Engineer: The target is side tail fibre repeat 2 of Stf, from bacteriophage lambda: MAALSDYAEKLLLDWAMTTGSATRPTSWHVALYTAAPSDSGGGTEVSTGGYSRQSVTFGAASSPGGTTSNTNAVSFTASGANYGTVTHIGIFDNSTGGNLLWQGALTASKTVNDGDTLEFSIGNIDLTLA

The starting antibody Fv, numbered sequentially along each chain, is: VH: EVQLVQSGAEVKKPGESLKISCKGSGYTFTHYLIGWVRQMPGKGLEWMGIIYPRDSNIRYSPSFQGQVTISADKSITTAYLQWSSLKASDTAMYYCARLELGYGGAYGYWGQGTLVTVSS VL: DIVMTQTPLSSPVTLGQPASISCRSSQSLVGFGFSNRLSWLQQRPGQPPRLLIYKGSNRFSGVPDRFSGSGAGTDFTLKISRVEAEDVGVYYCMQNLESPGTFGGGTKVEIK

Analyst: All structures and changes in binding here are computational predictions, and none is confirmed by measurement.

Engineer: Should I prioritize heavy p.Gly102Asn when choosing which binders to make?

Analyst: No, predicted binding falls. Heavy Gly102, in CDR-H3, hydrogen bonds through its backbone to target Ser69. The asparagine cannot be placed reliably, so it is only an inference that the loop needs glycine's small size or flexibility.

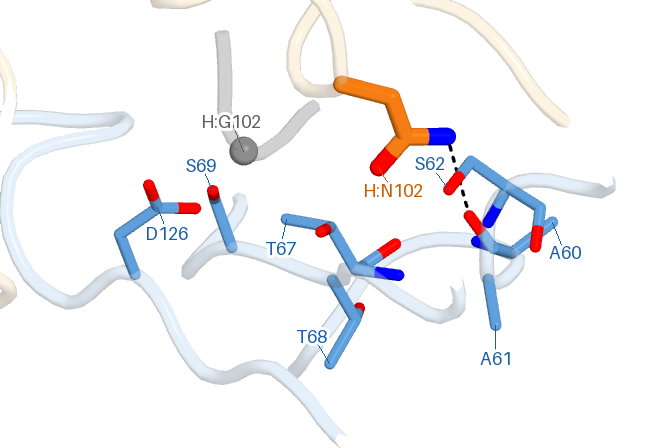
Heavy p.Gly102Asn near target Thr68 and Ser69, with the old residue gray, the new one orange and the target's residues blue. The close-ups each come from a single predicted structure, whose polar contacts are dashed; the text follows the consensus of the predictions, so the two can differ.

Engineer: Is the heavy p.Gly105Tyr mutant a better binder than the starting design?

Analyst: No, it is predicted to be poorer. Heavy Gly105, also in CDR-H3, has no consistent contact with the target, and the tyrosine's position is uncertain. The contacts don't explain the loss, though a bulky ring might disturb the loop.

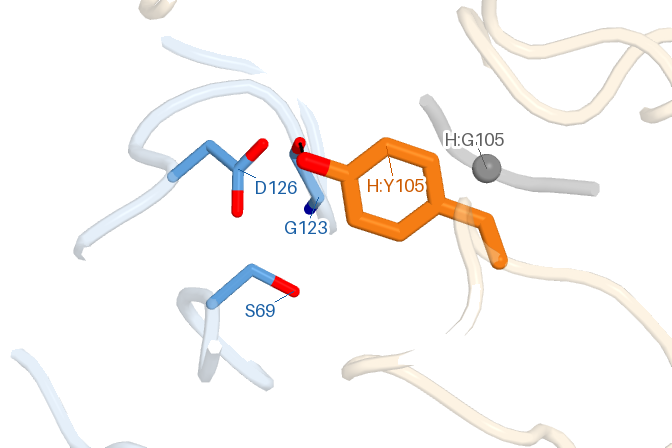
Heavy p.Gly105Tyr with target Ser69, Gly123 and Asp126.

Engineer: Would heavy p.Tyr52Asp make a stronger or a weaker candidate?

Analyst: Neither; its modelled binding seems equivalent, so the starting design remains the current lead. Heavy Tyr52, in CDR-H2, rests against target Thr71. There is no dependable placement for the aspartate to show why losing the ring is tolerated.

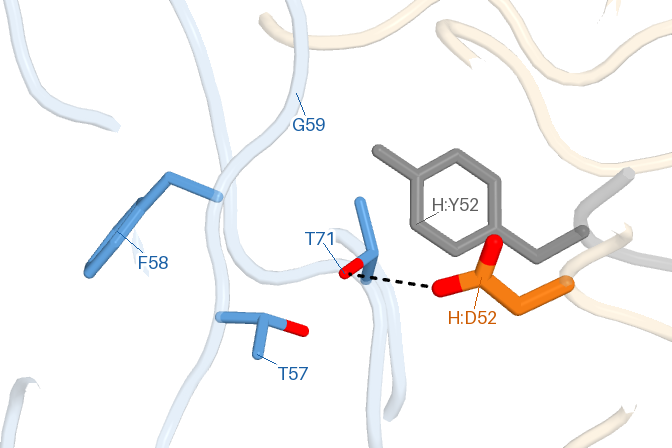
Heavy p.Tyr52Asp with target Thr57, Phe58, Gly59 and Thr71.

Engineer: What happens to binding if we go with light p.Phe34Gly?

Analyst: It is predicted to improve, and this mutant becomes the current lead. Light Phe34, in CDR-L1, lies against target Thr107, which the glycine only grazes. The bond from heavy Gly102 to target Ser69 also drops out. Lost contacts don't account for a gain, but removing the ring may let CDR-L1 settle more comfortably.

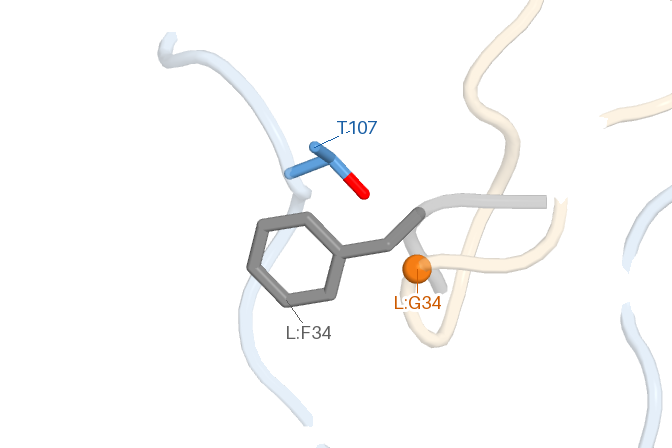
Light p.Phe34Gly beside target Thr107.

Engineer: Say we put heavy p.Tyr52Asn into that lead. Gain, loss or no real change?

Analyst: A predicted loss, so heavy Tyr52 stays. The swap removes the ring that touches target Thr71, and where the asparagine sits is unclear. Since aspartate is tolerated here in the starting design, losing the ring is unlikely to be the whole explanation.

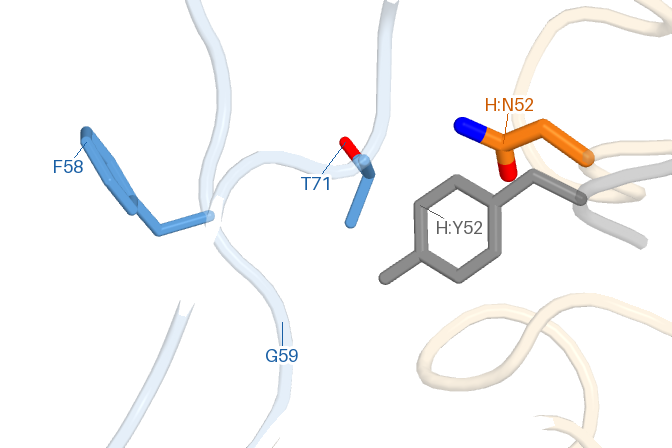
Heavy p.Tyr52Asn with target Phe58, Gly59 and Thr71.

Engineer: Does light p.Gly34Ala deserve priority?

Analyst: Not particularly; expected binding is about unchanged, and glycine stays. Where light Gly34 only brushes target Thr107, the alanine's backbone hydrogen bonds to it. Other contacts appear, including bonds from heavy Gly102 to target Ser69 and from light Arg37 to the backbone of target Asn124, without a net benefit. Either small residue seems acceptable.

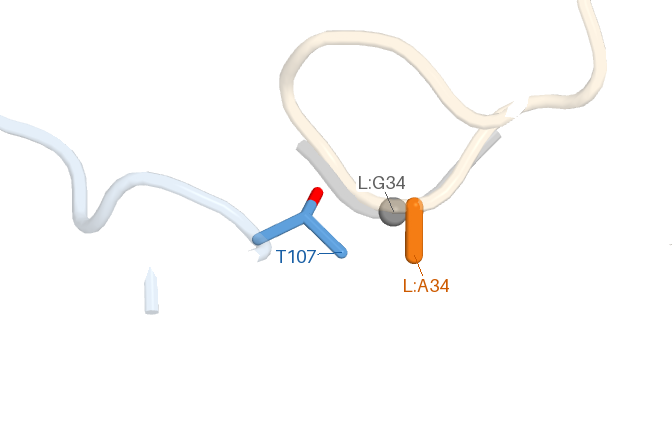
Light p.Gly34Ala beside target Thr107.

Engineer: Is light p.Gly33Gln a better binder than the current lead?

Analyst: Yes, it is predicted to be far better, and it takes over as the lead. Light Gly33 hardly reaches target Ala105 and Thr107, whereas the glutamine lies against target Asp126 and hydrogen bonds to its backbone. A long side chain ending in an amide suits the exposed backbone of a strand.

The surroundings shift too. Light Val30 and Gly31 lose their contacts with target Thr107, while light Phe32 leaves target Ile89 and pairs backbone to backbone with Thr107. Heavy His31 pairs similarly with target Ala60, and heavy Gly102 regains target Ser69. The gain may reflect this wider adjustment as well as the glutamine's own contacts.

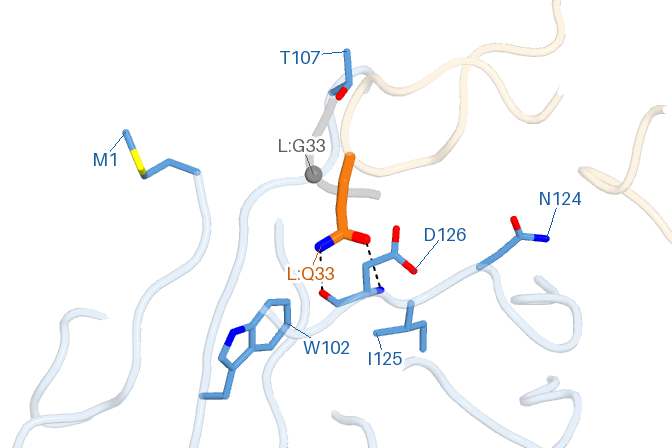
Light p.Gly33Gln with target Thr107, Asn124, Ile125 and Asp126.

Engineer: Would heavy p.Leu33Tyr be a stronger or a weaker candidate?

Analyst: Far weaker, by prediction. Heavy Leu33, in CDR-H1, sits against target Thr71 and Ile122. Tyrosine keeps both contacts and adds a hydrogen bond to the Thr71 backbone, and CDR-H3 gains contacts too. However, heavy His31 loses its hold on target Ala60, and heavy Arg59 loses a salt bridge with target Glu119. Fitting the large ring may pull these neighbours out of place.

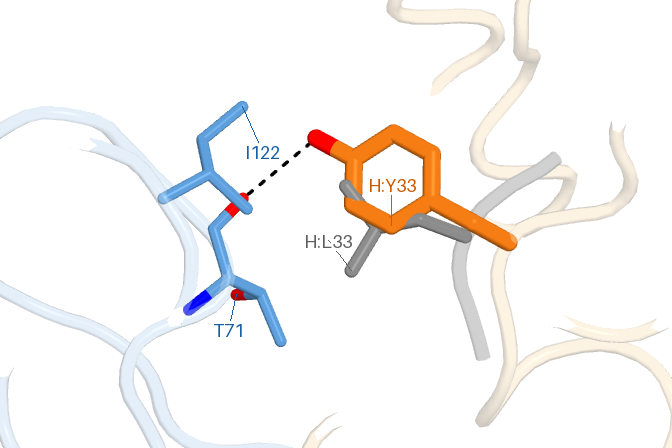
Heavy p.Leu33Tyr with target Thr71 and Ile122.

Engineer: What happens with heavy p.His31Gly?

Analyst: Computed binding improves, making this the current lead. Heavy His31, in CDR-H1, leans on target Ala60 and shares a backbone hydrogen bond with it. Glycine gives up the packing but keeps the bond. That suggests the backbone is what matters, and glycine may let it adopt a better geometry.

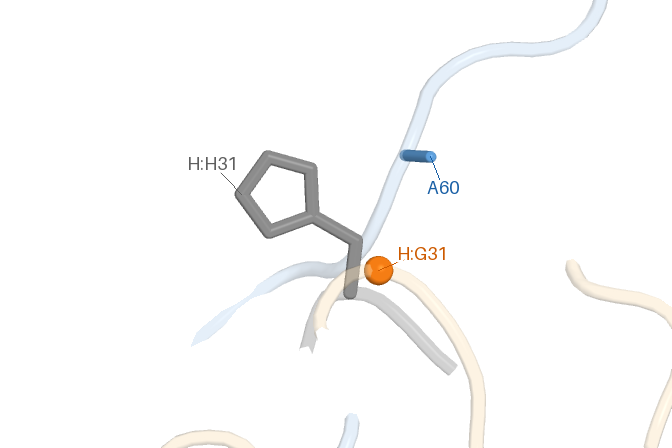
Heavy p.His31Gly beside target Ala60.

Engineer: Say we add heavy p.Leu33Asn. Gain, loss or no real change?

Analyst: A predicted gain, and the swap joins the current lead. Leucine touches target Thr71 and Ile122; asparagine stays against Thr71 and hydrogen bonds to its backbone, while heavy Ile50 takes up the contact with Ile122. Tyrosine also bonds to that backbone, so the advantage probably lies in doing so with a compact side chain.

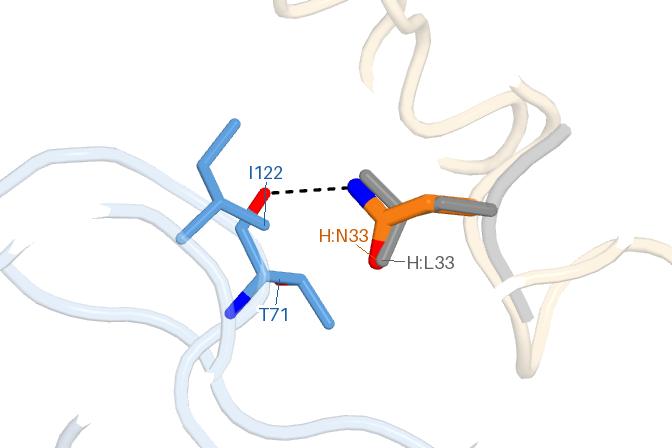
Heavy p.Leu33Asn with target Thr71 and Ile122.

Engineer: Should I prioritize light p.Ser99Phe?

Analyst: There is no particular reason to; predicted binding is about the same, so serine stays. Light Ser99, in CDR-L3, skims target Ser121. Phenylalanine bonds to it through the backbone, which needs no aromatic ring, and heavy Arg59 gains contact with target Ala73 and Ile122. These additions bring no evident advantage.

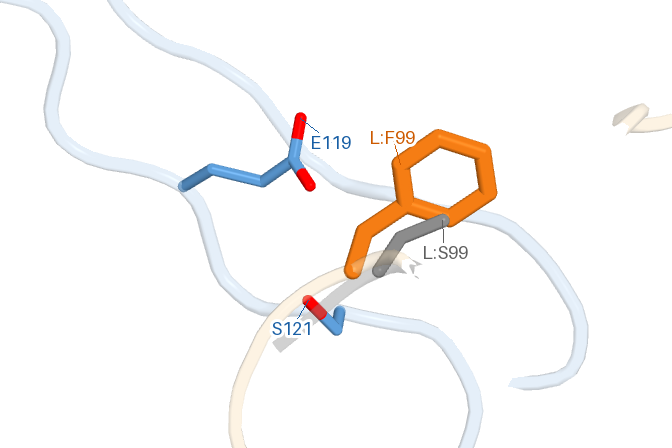
Light p.Ser99Phe with target Glu119 and Ser121.

Engineer: Does heavy p.Asn33Gln bind better than the current lead?

Analyst: No, it is predicted to be far poorer. Heavy Asn33 fits against target Thr71 and bonds to its backbone, but no reliable arrangement emerges for glutamine. Both carry an amide, so the extra methylene may make the side chain too long for this spot.

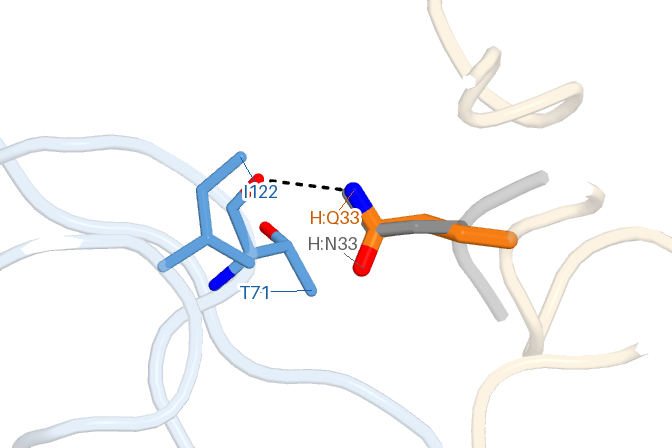
Heavy p.Asn33Gln with target Thr71 and Ile122.

Engineer: Would light p.Phe32Ile be stronger or weaker?

Analyst: Neither; it seems equivalent in the predictions, and the lead stands. Light Phe32 nestles against target Leu106, Lys110, Leu118 and Phe120. Isoleucine keeps Leu106 and Phe120, trades the others for target Ile125, and preserves the backbone bonds to target Thr107. This largely hydrophobic patch apparently doesn't require a ring.

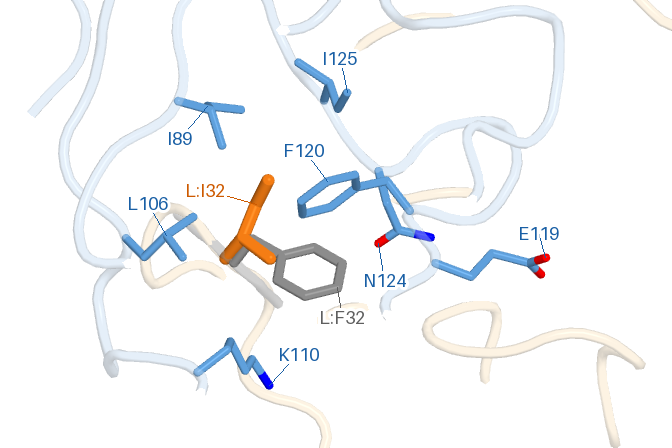
Light p.Phe32Ile with target Leu106, Lys110, Phe120 and Ile125.

Engineer: What happens if we go with light p.Phe32Trp?

Analyst: Very little; modelled binding is roughly unchanged, so phenylalanine stays. Tryptophan retains target Leu106, Phe120 and the Thr107 bonds. It leaves target Lys110 and Leu118, reaches Ile89, Trp102, Ala105 and Ile125, and hydrogen bonds to the backbone of target Asn124. The patch seems to accept different hydrophobic shapes without rewarding extra bulk.

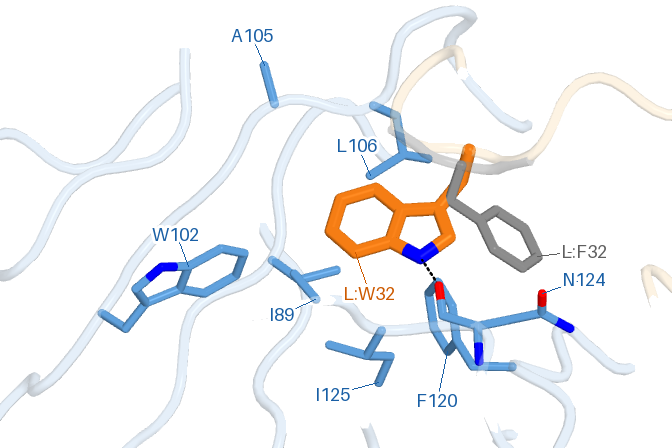
Light p.Phe32Trp with target Ile89, Trp102, Leu106, Phe120 and Asn124.

Engineer: Which design ranks best overall?

Analyst: The one combining light p.Gly33Gln and p.Phe34Gly with heavy p.His31Gly and p.Leu33Asn. It is predicted to bind far better than the start, with a confidently modelled interface. Its sequence is: VH: EVQLVQSGAEVKKPGESLKISCKGSGYTFTGYNIGWVRQMPGKGLEWMGIIYPRDSNIRYSPSFQGQVTISADKSITTAYLQWSSLKASDTAMYYCARLELGYGGAYGYWGQGTLVTVSS VL: DIVMTQTPLSSPVTLGQPASISCRSSQSLVGFQGSNRLSWLQQRPGQPPRLLIYKGSNRFSGVPDRFSGSGAGTDFTLKISRVEAEDVGVYYCMQNLESPGTFGGGTKVEIK

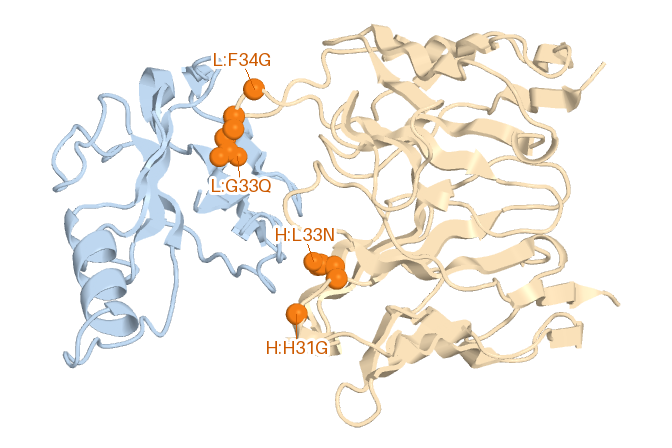
The final complex, with the target pale blue, the binder pale orange and side chains that differ from the start as orange spheres.

Engineer: What does this target want from a binder?

Analyst: The predictions favor hydrogen bonds to its backbone from residues that fit the space: light Gln33 to target Asp126, heavy Asn33 to target Thr71, and heavy Gly31 to target Ala60. They also favor a small residue at light position 34. At light position 32, phenylalanine, isoleucine and tryptophan serve about equally against target Leu106 and Phe120.

Around these, the modelled interface has salt bridges from light Arg37 and Lys55 to target Asp126 and from heavy Arg59 to target Glu119, though no swap tests them directly. On the heavy chain, the predictions favor keeping Gly102 and Gly105, and avoiding asparagine at position 52 and, above all, tyrosine or glutamine at position 33.